# Mutations in a nanobody against ClpS

The starting design is a nanobody (VHH) modelled against the helices, loops and strands of actinomycete ClpS, the adapter protein of the ATP-dependent Clp protease. All structures and outcomes are computed rather than measured, with each effect read from how predicted interfaces score against one another.

Target: MTAAPQTVPVDKPDIDEASEFARPWVTIVHNDPVNLMSYVTWVFQQLFGYSRDKAELLMLDVHQKGRAVVSAGARERMEHDATRLHSYGLWATVDRQ

Starting design: EVQLVESGGGVVQPGGSLRLSCAASGFTFSSASMYWYRQAAGIERELIARISSSGSTRYVDSVKGRFTISRDNSENTMYLQMNSLRAEDTGLYYCAKHGTGPSGVPSPLIWGQGTLVTVSS

Co-folded model of the target and the binder:
């Protein structure tokens, strides 16, 4: 009997632990006219695994409101998220909620 | 074919200066926004600065007042003037741009090979 184990990304946080910390820290993406709306949507999907619909809603907040909270959790994780966003040419800051 | 070739890296003492160049070809340079990144050993690439096609600049806080990004569209070249260099500025410096693809399709960044900057006494 040879059953392949189902691959589950157990090392990726797929639980919402960041939201359970009473959201003490957030990563905020700020609008930058040099970034196309479709690119921003794609980056949110690549980095956070969001559905296209959720990524588009966040992108619209960036475009229309000037910024969006794209991630929440422990400070060190939020700083890492900001660094990853910067590596894609987006502008991000970390702030306390 | 898009090519980005960085140069100007070297060894410099703390407080010193270097000017990096990014020679670009294979695209309409004057229409592209351009970026500088750096990568220290064991760390993810760090965005430093960007310059839009119109020359508008933006910097991360850690380099504001010390680094100046500029471009010369007649030479298809972007520059990074680095002053008041510190040990933490040591790393491999990359220029980058968004790739070109079909209309409306997002494209990841295209990178050069990097130029090494070492700040040591």

Numbering is sequential along each chain and follows no antibody scheme. In CDR2, Arg50 and Arg58 form salt bridges with target Asp32 and lie against target Trp91. Framework Tyr37 hydrogen-bonds to the target backbone at His86 and Gly89, while CDR1 meets the target loop at Val34 and Asn35. CDR3 covers the target's aromatic Tyr39, Trp42 and Tyr88.

Each variant is built from and compared with the reference, the best design so far.

## Asparagine in place of Gly104

This variant is level with the reference by the score and is not kept. Neither residue makes a lasting target contact from this CDR3 position, which probably explains the indifference.

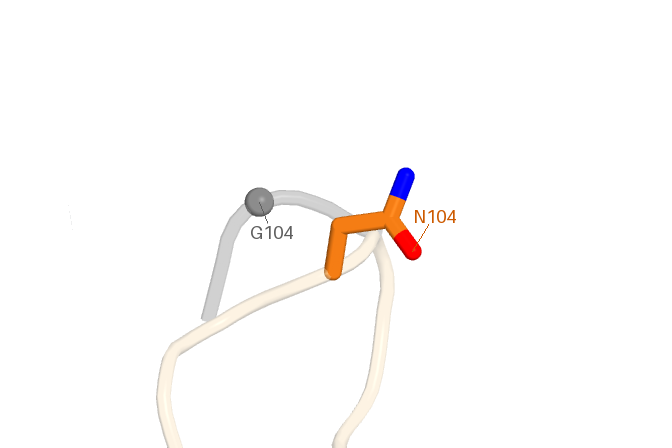
Asparagine (new, orange) in place of Gly104 (old, gray), with the old binder laid onto the new pose and no target residue (otherwise blue) near enough to draw. These views use one predicted model apiece and draw its polar contacts as dashes; the description keeps to bonds found in a majority of the models.

## Tyrosine in place of His98

The variant is far inferior by the score and is dropped. His98 in CDR3 rests against target Tyr39, but with tyrosine the binder cannot be placed reliably. The larger rigid ring may not fit here.

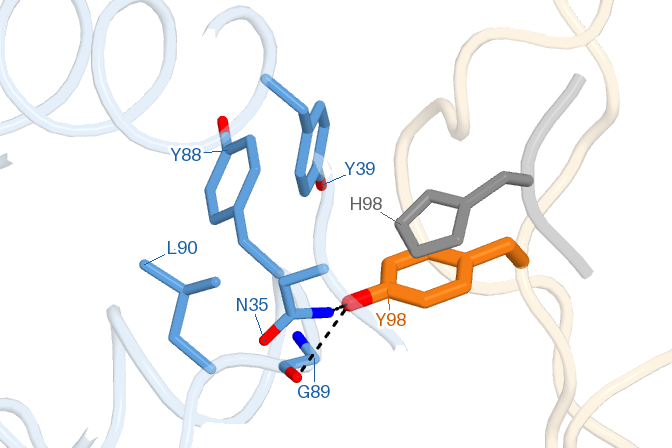
Tyrosine in place of His98, with target Asn35, Tyr39, Tyr88, Gly89 and Leu90.

## Tryptophan in place of Pro106

A stronger binder is expected, and this variant becomes the reference. Proline touches target Tyr39 and Trp42. Tryptophan keeps the former, gives up the latter and reaches target Val34, Asn35 and Leu36. Its broad indole plausibly lets CDR3 bury more surface.

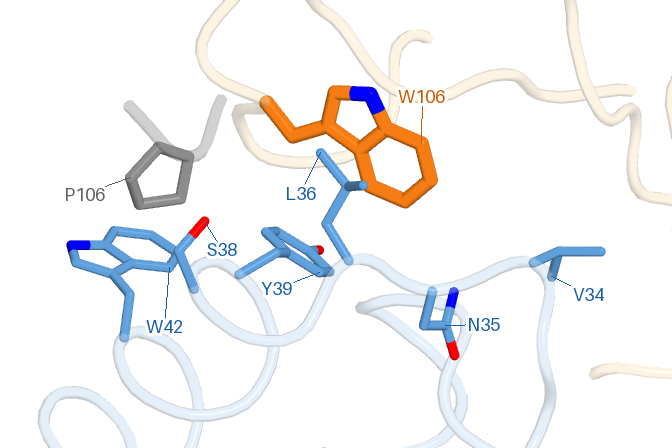
Tryptophan in place of Pro106, with target Val34, Asn35, Leu36, Tyr39 and Trp42.

## Tryptophan in place of Arg58

This mutation is expected to give a much weaker binder and is discarded. Arg58 pairs with target Asp32, hydrogen-bonds to the backbone of target Asn31 and leans on target Trp91. Tryptophan cannot supply the charge, which may be why no dependable binding mode emerges.

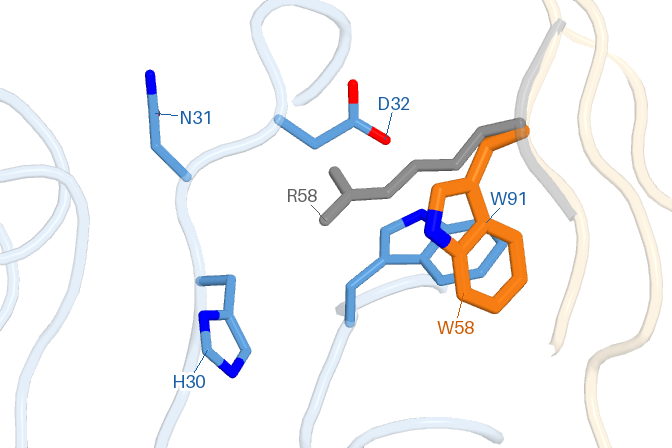
Tryptophan in place of Arg58, laid onto the earlier pose beside target His30, Asn31, Asp32 and Trp91.

## Phenylalanine in place of Tyr35, aspartate in place of Leu109

By the score the pair is far inferior, so the reference stands. Tyr35 hydrogen-bonds to target Asn35 and touches target Gly89, while Leu109 sits against target Tyr88. The variant's placement is uncertain. Removing the hydroxyl, putting a charge against an aromatic ring, or both could be responsible.

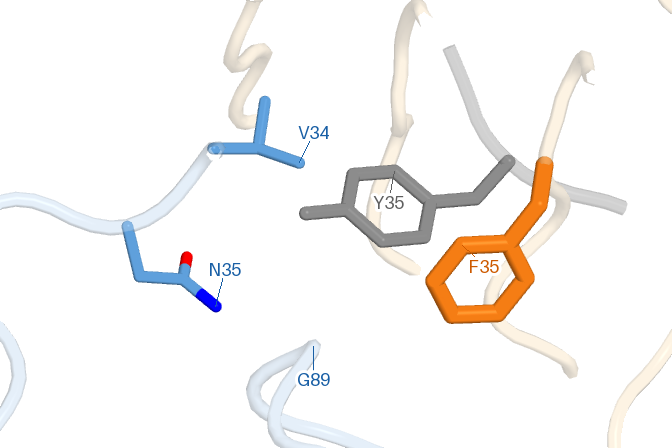
Phenylalanine in place of Tyr35, with target Val34, Asn35 and Gly89.

## Lysine in place of His98

Lysine is superior by the score and joins Trp106 in the reference. It retains histidine's contact with target Tyr39 and adds hydrogen bonds to target Asn35 and the backbone of target Val34. A slender, flexible chain ending in an amine seems well suited to reaching this loop. Nearby, Trp106 exchanges target Asn35 for target Trp42, which the binder's Pro108 no longer touches.

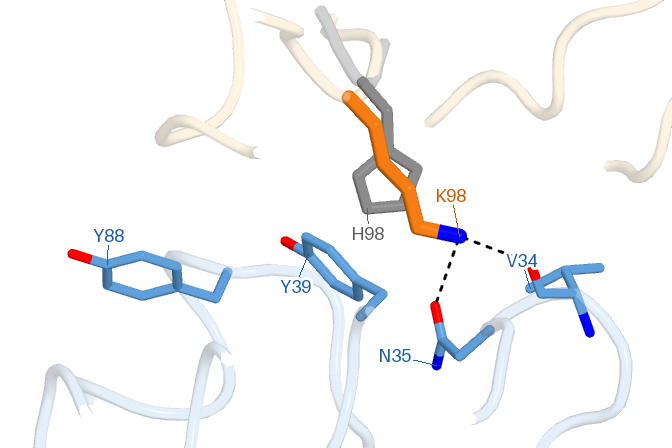
Lysine in place of His98, with target Val34, Asn35, Tyr39 and Tyr88.

## Threonine in place of Ser33, phenylalanine in place of Leu109

This variant is expected to be a much stronger binder, and both mutations are carried forward. The partners stay the same: target Val34 for position 33, and target Tyr88 and Gly89 for position 109. Framework Val60 loses touch with target Trp91. An extra methyl and an aromatic ring may fill the existing contacts better, but this variant cannot divide the credit.

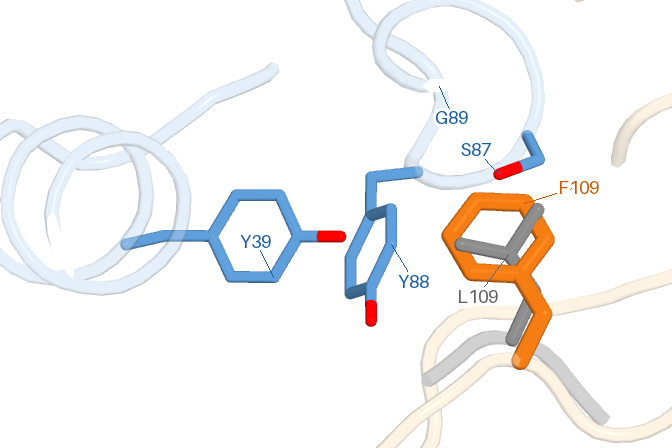
Phenylalanine in place of Leu109, with target Tyr39, Ser87, Tyr88 and Gly89.

## Lysine in place of Arg50, histidine in place of Arg58

The result is far inferior by the score, and both arginines stay. Each bridges to target Asp32 and lies against target Trp91, and without them no convincing complex is predicted. Lysine keeps the charge but lacks the flat guanidinium group, while histidine is shorter and mostly neutral. Either change could be to blame.

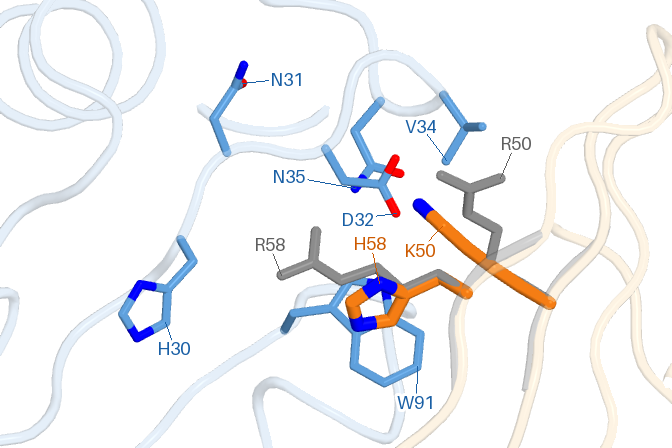
Lysine and histidine in place of Arg50 and Arg58, laid onto the earlier pose near target Asn31, Asp32, Val34 and Trp91.

## Tryptophan in place of Ser107, isoleucine in place of Phe109

Much weaker binding is expected, and neither mutation is kept. Ser107 only grazes target Trp42, and tryptophan does little more, brushing target Tyr39 as well. Isoleucine holds target Tyr88 but loses target Gly89, and Lys98 loses its hydrogen bond to the backbone of target Val34. These losses may explain the drop, though the two mutations are not separated here.

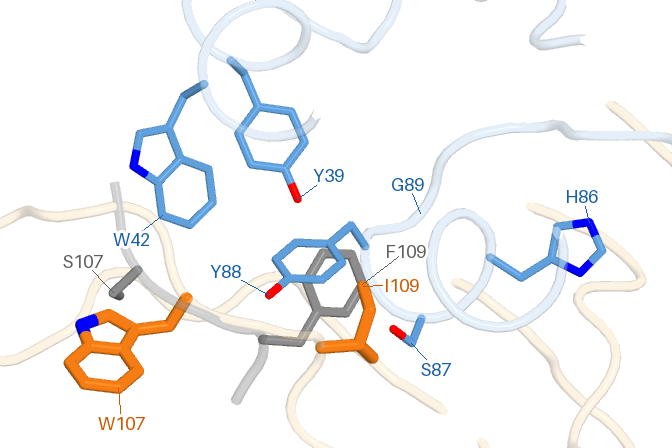
Tryptophan and isoleucine in place of Ser107 and Phe109, with target Tyr39, Trp42, Tyr88 and Gly89.

## Leucine in place of Lys98, proline in place of Trp106

This combination is far inferior by the score and is set aside. Leucine still meets target Tyr39 but cannot form lysine's hydrogen bonds. Proline touches target Leu36 and Tyr39 but misses target Trp42. Both losses may contribute, and the return of Val60 to target Trp91 does not make up for them.

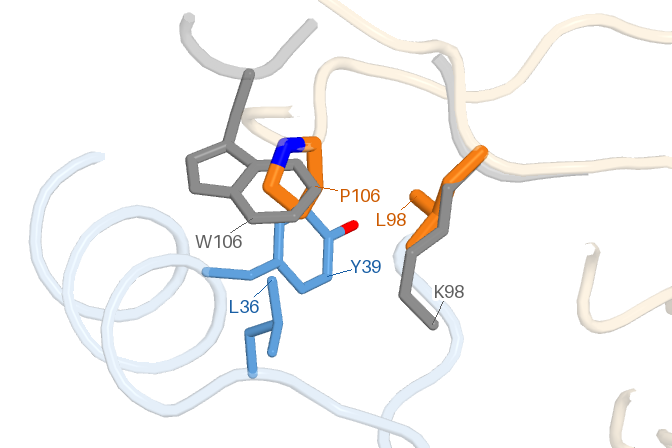
Leucine and proline in place of Lys98 and Trp106, with the old binder laid onto the new pose beside target Leu36 and Tyr39.

## Isoleucine in place of Trp106

The expectation is a much weaker binder, so tryptophan remains. Isoleucine keeps target Tyr39 and Trp42 but not target Leu36, and the binder's Tyr35 comes away from target Gly89. Hydrophobicity without the indole's breadth appears insufficient.

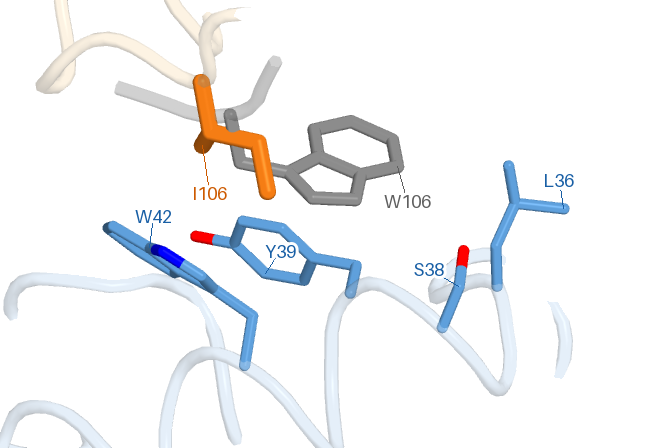
Isoleucine in place of Trp106, with target Leu36, Ser38, Tyr39 and Trp42.

## Leucine in place of Arg58

Leucine is far inferior by the score and is not adopted. The prediction gives no trustworthy arrangement of the two proteins. Like tryptophan, leucine cannot reproduce arginine's bonds to target Asn31 and Asp32, suggesting that nonpolar bulk beside target Trp91 is not enough.

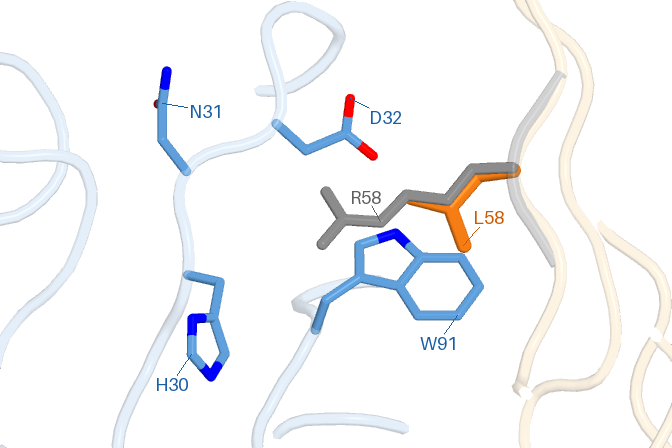
Leucine in place of Arg58, laid onto the earlier pose beside target His30, Asn31, Asp32 and Trp91.

## Isoleucine in place of Phe109

On its own, this mutation is expected to make a much weaker binder, and the reference holds. Contact with target Tyr88 survives and contact with target Gly89 is again lost, although Trp106 picks up target Ser38. Position 109 therefore matters in itself, perhaps because a flat ring lies against glycine better than a branched chain does.

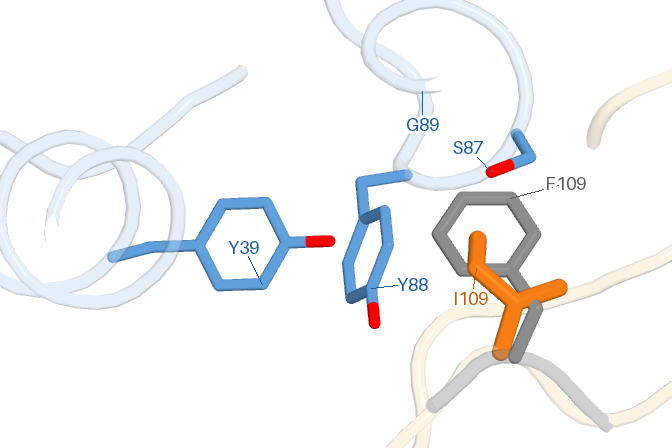
Isoleucine in place of Phe109, with target Tyr39, Ser87, Tyr88 and Gly89.

## Tyrosine in place of Trp106

By the score tyrosine is far inferior, and it is dropped. It keeps target Tyr39 and Trp42 but trades target Leu36 for target Ser38. The smaller, more polar ring apparently cannot span the hydrophobic patch as tryptophan does.

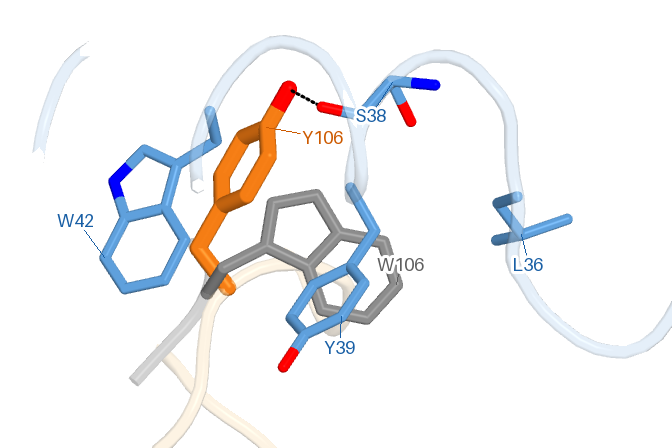
Tyrosine in place of Trp106, with target Leu36, Ser38, Tyr39 and Trp42.

## Histidine in place of Phe109

This variant is expected to bind much more weakly, so phenylalanine stays. Histidine still touches target Tyr88 and replaces the packing against target Gly89 with a backbone hydrogen bond. However, the binder shifts, and Tyr37 and Lys98 lose their bonds to the target backbone at Gly89 and Val34, respectively. The new polar contact seems to cost more than it brings.

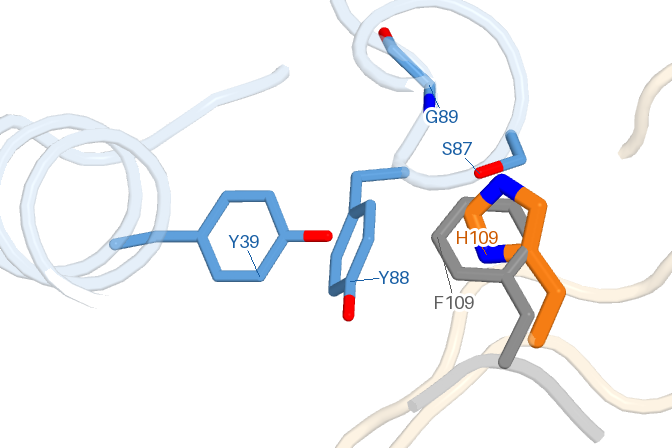
Histidine in place of Phe109, with target Tyr39, Ser87, Tyr88 and Gly89.

## Glycine in place of Ser107

The score is essentially unchanged, and the reference keeps serine. Both residues merely skim target Trp42, so the serine side chain probably contributes little.

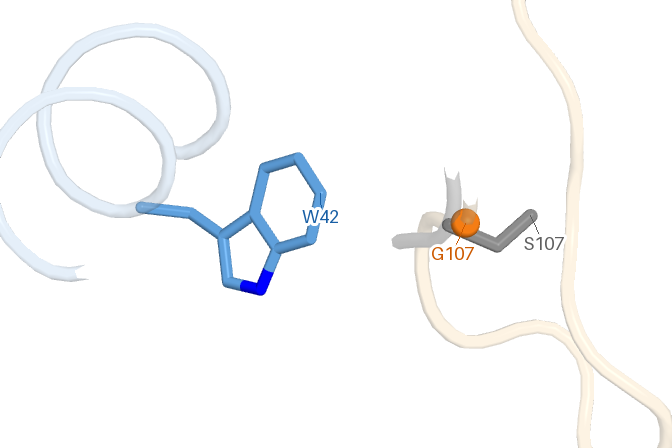
Glycine in place of Ser107, with target Trp42.

## The final design and what ClpS wants

The best design carries Thr33, Lys98, Trp106 and Phe109. It is far superior to the start by the score, and its interface is predicted with confidence.

Final design: EVQLVESGGGVVQPGGSLRLSCAASGFTFSSATMYWYRQAAGIERELIARISSSGSTRYVDSVKGRFTISRDNSENTMYLQMNSLRAEDTGLYYCAKKGTGPSGVWSPFIWGQGTLVTVSS

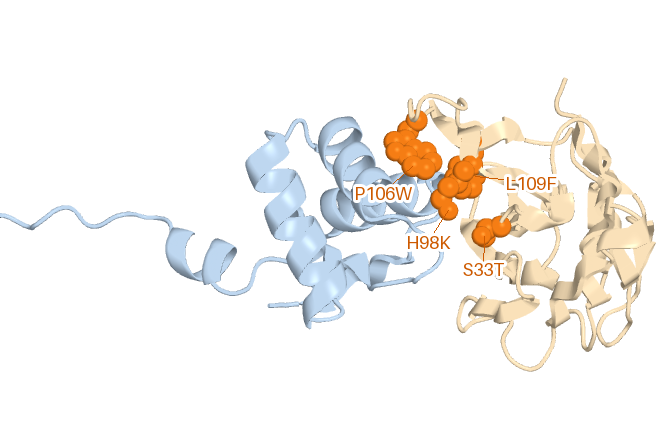
The whole final complex, with the target pale blue, the binder pale orange and side chains that differ from the start as orange spheres.

The predictions favor arginines at binder positions 50 and 58, paired with target Asp32 and lying against target Trp91, although only position 58 is varied alone. In CDR3 they favor lysine at 98 to hydrogen-bond with target Val34 and Asn35, tryptophan at 106 to span target Leu36, Tyr39 and Trp42, and phenylalanine at 109 to cover target Tyr88 and Gly89. The binder's Thr33, Tyr35 and Tyr37 also sit in the interface, but their individual contributions are untested.

They disfavor uncharged replacements at 58, tyrosine at 98, smaller side chains at 106, and isoleucine or histidine at 109. Small changes at 104 and 107, which scarcely reach the target, make little predicted difference.